Student: The target is FAD assembly factor SdhE from Methyloligella: MSETLELRRRRALYRATHRGSKEMDFLLGRYAGEAIGAMDDGDLTVLERLIDAPDPLLAECIYEGTRLGDAELDSLLGEIRRFHGFPAEPPQELTKN

The starting nanobody, numbered sequentially along its chain, is: QVQLVESGGGLVQPGGSLRLSCAASGFIDDIFVMGWYRQAPGKQRELVARFYFSGGTHYADSVKGRFTISGDNAKNTVYLQMNSLKPEDTAVYYCNAILVDYSGGPSLKFYWGQGTQVTVSS

Here is the predicted structure of the unmutated complex.
Amino acid sequence: MSETLELRRRRALYRATHRGSKEMDFLLGRYAGEAIGAMDDGDLTVLERLIDAPDPLLAECIYEGTRLGDAELDSLLGEIRRFHGFPAEPPQELTKN
Amino acid sequence: QVQLVESGGGLVQPGGSLRLSCAASGFIDDIFVMGWYRQAPGKQRELVARFYFSGGTHYADSVKGRFTISGDNAKNTVYLQMNSLKPEDTAVYYCNAILVDYSGGPSLKFYWGQGTQVTVSS
């Protein structure tokens, strides 16, 4: 159980820090590096779902505040944005469909 | 310390064109995004266009098809080609950059230029 959680954390952190671009490694990898040690299995499931998303979509969500429409993923995206200092309430143009 | 310098604003007739440029200078490791916002008198500042240095662009609906943002990664510079200008494009245009600045440790920093006036009038 504890070994499984730790292995799961290491794999998720590796995926978050090895996106293939310095930008996405920074945006996801720095957040994951700070947050992952406190994540339980439920938290990791949400993180893993986010990590599976394509980088162009993640960038849009992080930079522009675009919502995916999933409460857990959108909450996690909000945490990532706050971690990096993005405004909590995006302007209307930044949230445009 | 990073500075953004805009240029290229001015007075132009409706249907005319302008090209804005914004150069970032200072101690910069990585610029992730540069873009343009605009603010007309009495209105809120609104996004116009963004250039992602990793690839890709984003435009406000009101400027799609008329404005084109491009970048020169080697010069840390973005350009906004504004065609078919309308009176409603009249505003102060502000350059914005999102980058890593190591002066206080590795974190994202957000920078704004001083603004350049664009006036579209007969």
């Amino acid at each position: 159980m504890s070994e499984t959680l730790e292995l799961r954390r290491r794999r998720a952190l590796y995926r978050a820090t090895h996106r293939g671009s310095k930008e996405m490694d920074f945006l996801l990898g720095r957040y994951a590096g700070e947050a992952i040690g406190a994540m339980d299995d439920g938290d990791l499931t949400v993180l893993e779902r986010l990590i599976d998303a394509p980088d162009p979509l993640l960038a849009e969500c992080i930079y522009e505040g675009t919502r995916l429409g999933d409460a857990e993923l959108d909450s996690l995206l909000g945490e990532i944005r706050r971690f990096h200092g993005f405004p909590a309430e995006p302007p209307q143009e930044l949230t445009k469909n | 310390q990073v500075q953004l310098v805009e240029s290229g604003g001015g007075l132009v007739q409706p249907g005319g064109s302008l090209r804005l440029s914004c150069a970032a200078s200072g101690f910069i490791d990585d610029i992730f995004v540069m873009g343009w916002y605009r603010q007309a008198p009495g209105k809120q500042r609104e996004l116009v266009a963004r250039f992602y240095f990793s690839g890709g662009t984003h435009y406000a609906d009101s400027v799609k098809g008329r404005f084109t943002i491009s970048g020169d990664n080697a010069k840390n510079t973005v350009y906004l080609q504004m065609n078919s200008l309308k009176p409603e494009d009249t505003a102060v245009y502000y350059c914005n950059a999102i980058l890593v600045d190591y002066s206080g440790g590795p974190s994202l920093k957000f920078y704004w230029g001083q603004g350049t006036q664009v006036t579209v009038s007969s």

Tutor: All structures and binding outcomes here are computed predictions, not laboratory measurements.

Student: What does P106->Y/S107->R do in the nanobody's CDR3?

Tutor: It is predicted to boost binding. P106 lies against target R30 and hydrogen-bonds to it through the backbone, whereas Y106 only grazes target F26 and R30. Serine and arginine at 107 both just brush F26. These contacts don't explain the gain, and neither mutation can be credited alone. This variant becomes the parent.

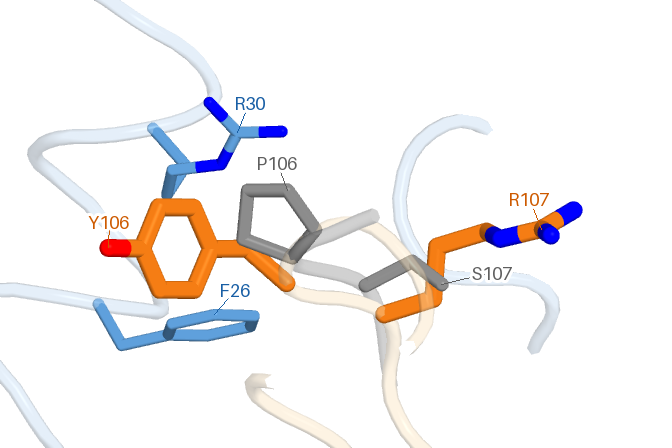
P106->Y/S107->R near target F26 and R30, with old side chains in gray, new ones in orange and target residues in blue. Only one of the repeated predictions is pictured each time, with dashes for its possible hydrogen bonds; the text counts only contacts that most of the models share.

Student: What about L108->I, also in CDR3?

Tutor: Binding is predicted to diminish. Both side chains rest on target F26, H84 and F86. Elsewhere, binder Y106 settles onto target R30, while binder H58 leaves target E64. Isoleucine branches closer to the backbone and may fit this aromatic patch less well.

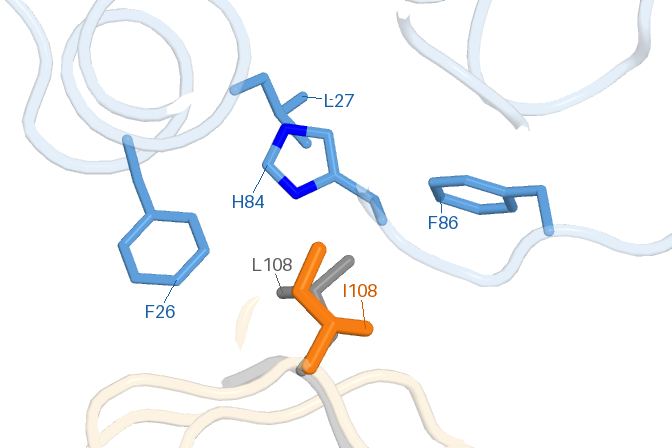
L108->I with target F26, L27, H84 and F86.

Student: And F32->Q/Y102->D, in CDR1 and CDR3?

Tutor: That pair is predicted to diminish binding sharply, and no reliable pose emerges. In the parent, F32 lies against target E23 and F26, while Y102 only skims target K22. Losing the F32 ring is a plausible cause, though the two mutations aren't separated here.

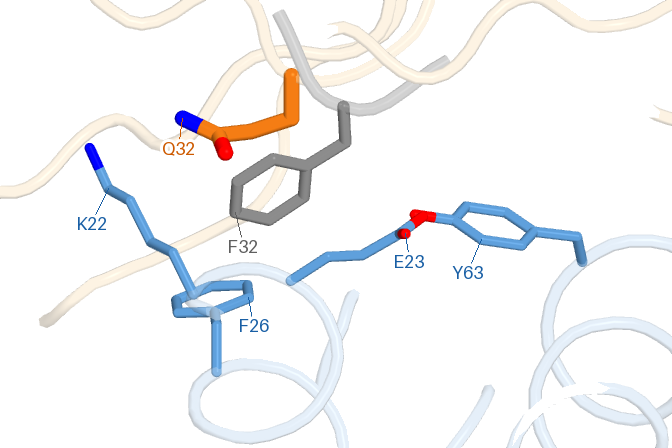
F32->Q with target K22, E23, F26 and Y63.

Student: How does Y52->K/L108->Q fare?

Tutor: It is predicted to diminish binding greatly, leaving the placement uncertain. Y52, in CDR2, normally leans on target Y63, and L108 covers the aromatic patch. A polar glutamine probably suits that patch poorly, but the lysine may contribute too.

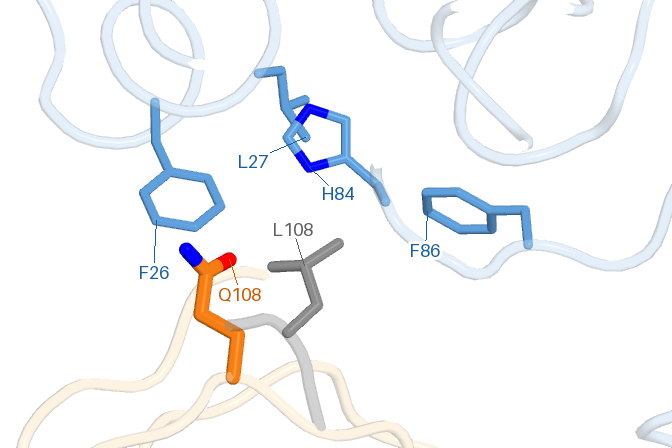
L108->Q, laid onto the parent's pose, with target F26, L27, H84 and F86.

Student: What happens with F110->Y in CDR3?

Tutor: The added hydroxyl is predicted to diminish binding. F110 sits against target G85 and F86. Tyrosine keeps F86 and hydrogen-bonds to the backbone of target H84, but gives up G85, while binder Y106 gains contact with target R30. The new bond may not repay the lost packing and the cost of taking a hydroxyl out of water.

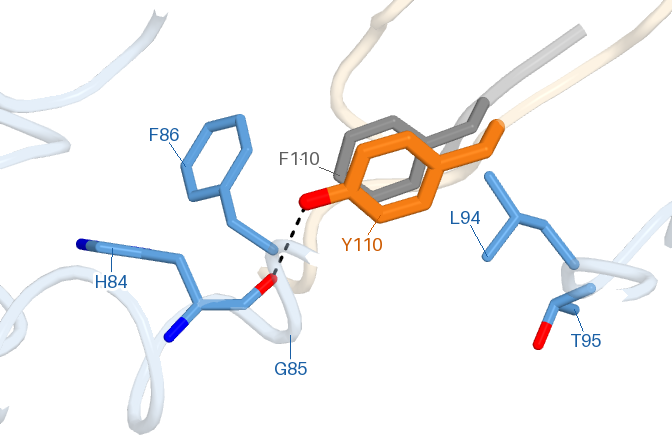
F110->Y with target H84, G85, F86 and L94.

Student: What does F32->D do by itself?

Tutor: A steep drop in binding is predicted, with no dependable pose. Aspartate removes the ring that meets target E23 and F26 and would put a negative charge near the acidic E23. Either could hurt, and this time the effect belongs to position 32 alone.

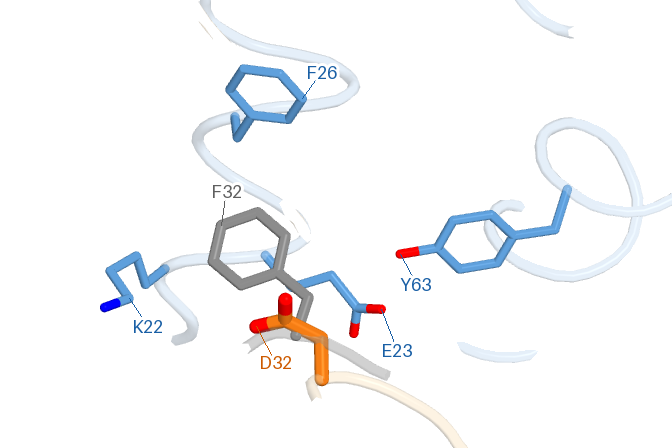
F32->D with target K22, E23, F26 and Y63.

Student: And Y52->F/F110->E?

Tutor: Together they are predicted to diminish binding severely, and the complex has no trustworthy arrangement. Position 52 keeps a ring that could meet target Y63, but 110 trades its ring for a charge beside target G85 and F86. That looks the harsher change, although this is only an inference.

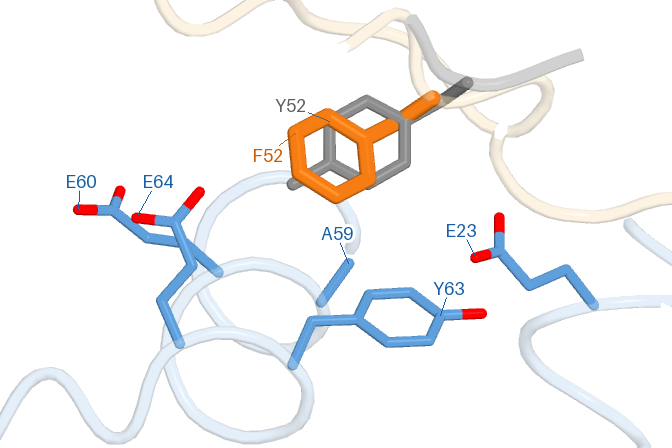
Y52->F with target E23, A59, E60, Y63 and E64.

Student: What about V33->S/Y106->P?

Tutor: This variant is predicted to diminish binding. V33, in CDR1, nestles against target Y63, whereas serine hardly reaches Y63 or E23. The restored proline contacts target F26 and R30 and recovers its backbone hydrogen bond. At target E64, framework Y37 gains a hydrogen bond and binder H58 drops away. Lost nonpolar contact at 33 may matter, but so may the missing tyrosine at 106.

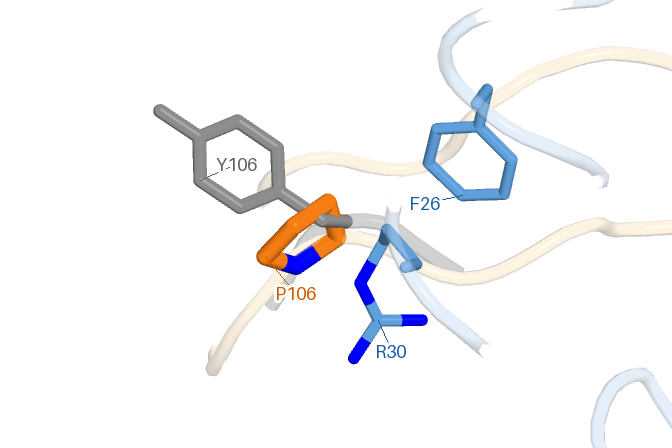
Y106->P with target F26 and R30.

Student: How does V33->F compare with the parent?

Tutor: It is predicted to diminish binding by a wide margin. Phenylalanine still contacts target Y63, and binder Y37 again replaces H58 at target E64. The contacts alone don't account for so large a loss, but the ring may be too bulky for the space valine fills.

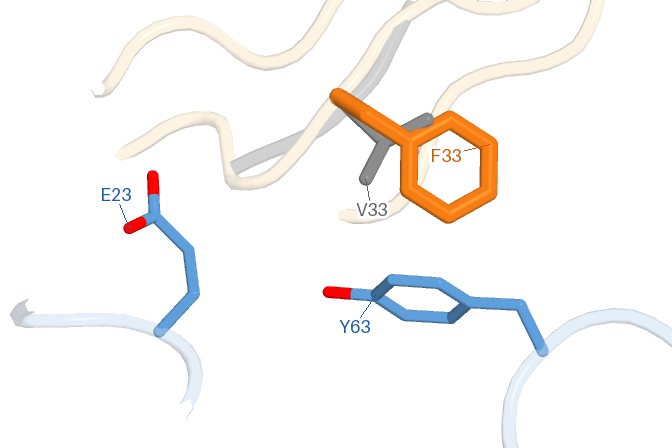
V33->F with target E23 and Y63.

Student: What comes of Y102->A/F110->L?

Tutor: The prediction is greatly diminished binding, without a credible pose. Y102 has only a glancing contact with target K22, so leucine may be a poor substitute for the flat F110 ring on target G85 and F86. Y102 could also help shape CDR3, and the pair leaves that open.

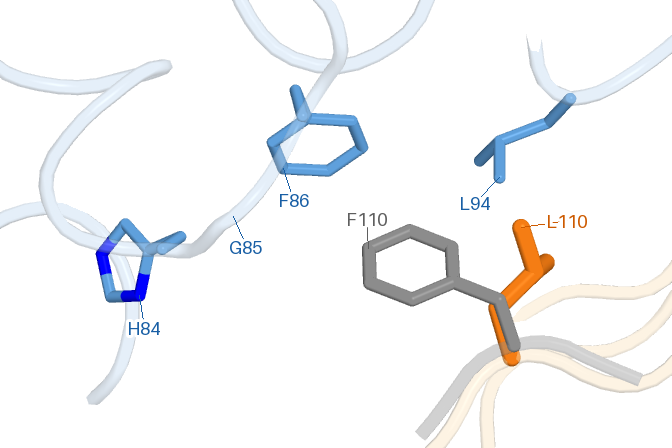
F110->L, laid onto the parent's pose, with target H84, G85, F86 and L94.

Student: And H58->W in CDR2?

Tutor: Predicted binding is essentially unchanged. Histidine rests on target E64, while tryptophan merely brushes target E60. The histidine contact therefore seems dispensable, and the parent stays as it is.

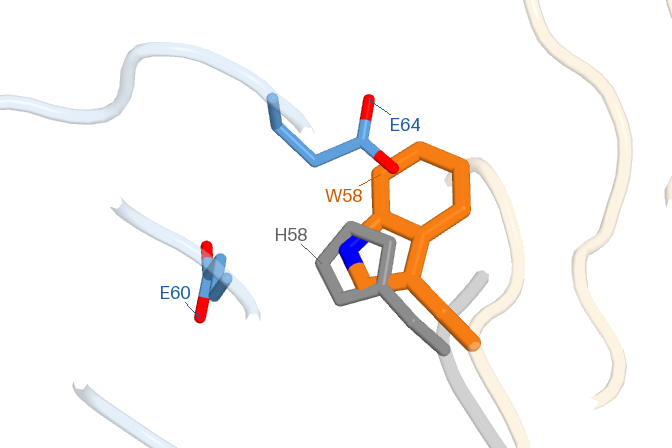
H58->W with target E60 and E64.

Student: What does Y52->F do alone?

Tutor: Removing that hydroxyl is predicted to diminish binding. Both rings lie against target Y63, and binder Y106 gains contact with target R30, so the contacts offer no clear reason. The drop is milder than with Y52->F/F110->E, which suggests that the glutamate adds harm of its own.

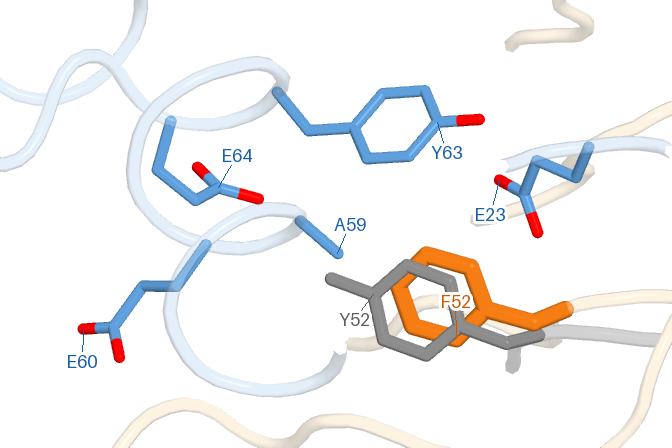
Y52->F with target E23, A59, E60, Y63 and E64.

Student: What about H58->R/L108->Y?

Tutor: Binding is predicted to diminish heavily, and no pose is well supported. The parent's H58 meets target E64, and its L108 meets target F26, H84 and F86. Since 58 tolerates tryptophan, suspicion falls on the larger, more polar tyrosine at 108, though arginine isn't cleared.

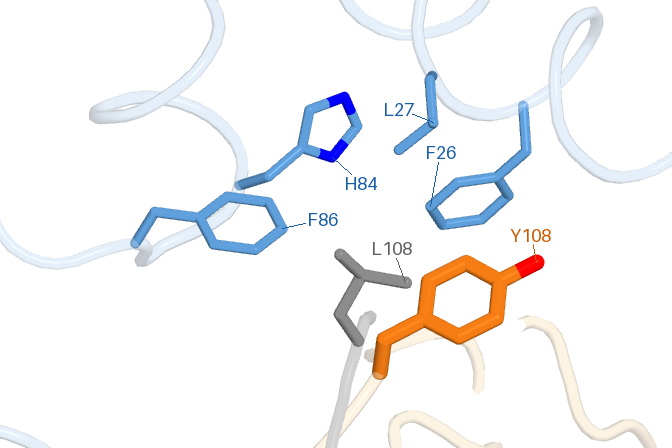
L108->Y, laid onto the parent's pose, with target F26, L27, H84 and F86.

Student: How does Y52->G/F53->Y turn out?

Tutor: This CDR2 pair is predicted to boost binding, and the pose shifts. Glycine gives up the contact with target Y63 and only grazes target E23. F53 has no consistent partner, but Y53 lies against target K22 and E23, with a backbone hydrogen bond to E23.

Binder F32 now also reaches target L27, and Y37 both touches and hydrogen-bonds to target E64. In exchange, binder D30 loses its salt bridge to K22, H58 leaves E64, and L108 leaves F26. Removing the ring at 52 may let the loop settle differently, but neither mutation is isolated. This variant is the new parent.

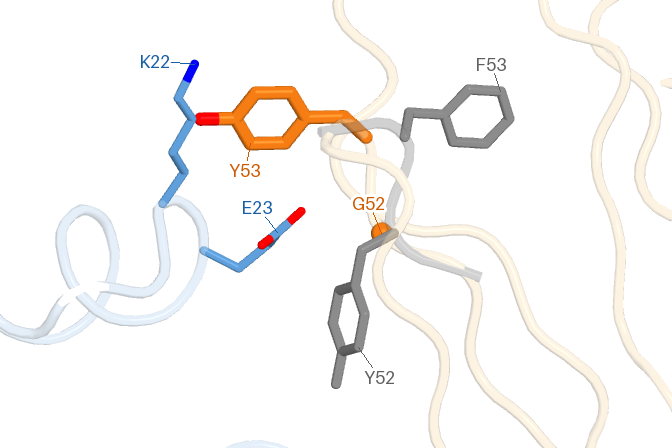
Y52->G/F53->Y with target K22 and E23, the old binder laid onto the new pose.

Student: And Y53->F/L108->F on that parent?

Tutor: These are predicted to diminish binding. F53 loses the tyrosine's hold on target K22 and E23, and neighbouring S54 loses its hydrogen bonds to E23. F108 keeps leucine's contacts with target H84 and F86, including a backbone-to-backbone hydrogen bond with H84, and adds F26 and L27.

Binder F32 gains target Y63, and the backbones of G105 and Y106 bond to target R30, though Y106 leaves target F83. Releasing CDR2 may outweigh the added contacts, but the ring at 108 could share the blame.

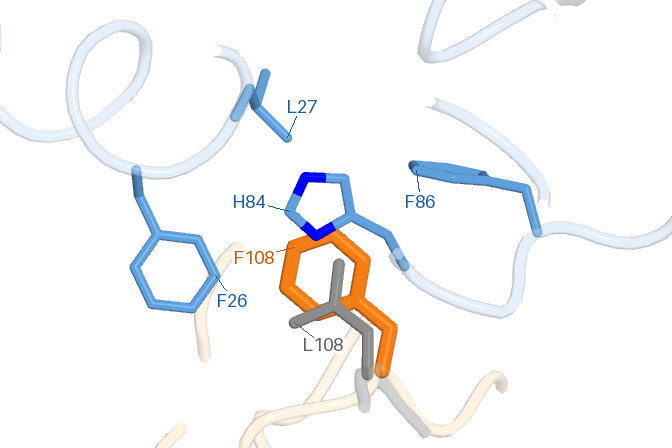
L108->F with target F26, L27, H84 and F86.

Student: What does D29->S do in CDR1?

Tutor: It is predicted to boost binding, so it is carried forward. Neither residue keeps a steady contact with the target, leaving no direct explanation. An effect on loop shape or overall charge is possible.

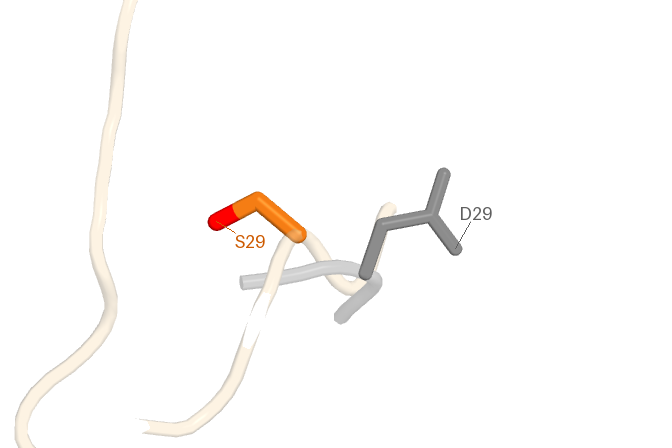
D29->S, the old binder laid onto the new pose, with no target residue close enough to draw.

Student: Which design is best overall?

Tutor: The one carrying D29->S/Y52->G/F53->Y/P106->Y/S107->R. It is predicted to bind far better than the start, with a confidently modelled interface.

Its sequence is: QVQLVESGGGLVQPGGSLRLSCAASGFISDIFVMGWYRQAPGKQRELVARFGYSGGTHYADSVKGRFTISGDNAKNTVYLQMNSLKPEDTAVYYCNAILVDYSGGYRLKFYWGQGTQVTVSS

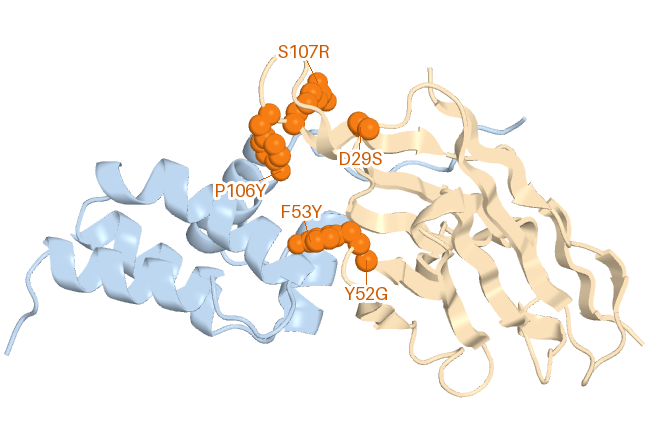
The whole final complex, with the target in pale blue, the binder in pale orange and side chains that differ from the start as orange spheres.

Student: What does this target want from a binder?

Tutor: The predictions favor an aromatic ring at binder position 32, against target E23, F26 and L27, and a compact valine at 33, joining I98 and R50 on target Y63. In CDR2 they favor G52 together with Y53, where Y53 and S54 lie against target K22 and hydrogen-bond to E23. Target E64 takes a salt bridge from binder R50 and a hydrogen bond from Y37.

In CDR3 they favor leucine at 108, on target H84 and F86, and phenylalanine at 110, on G85, F86 and P87. Y106, introduced with R107, ends up covering target F26, R30, F83 and H84 and hydrogen-bonding to H84. Framework R45, Y94 and W112 surround target L94, though no variant probes them. Serine is preferred to aspartate at 29, and 58 accepts tryptophan in the earlier pose.

The predictions argue against an acid at 32, a bulky ring at 33, and even conservative swaps such as L108->I or F110->Y. Polar replacements at 108 and 110 also look risky, although the largest losses there come from paired mutations.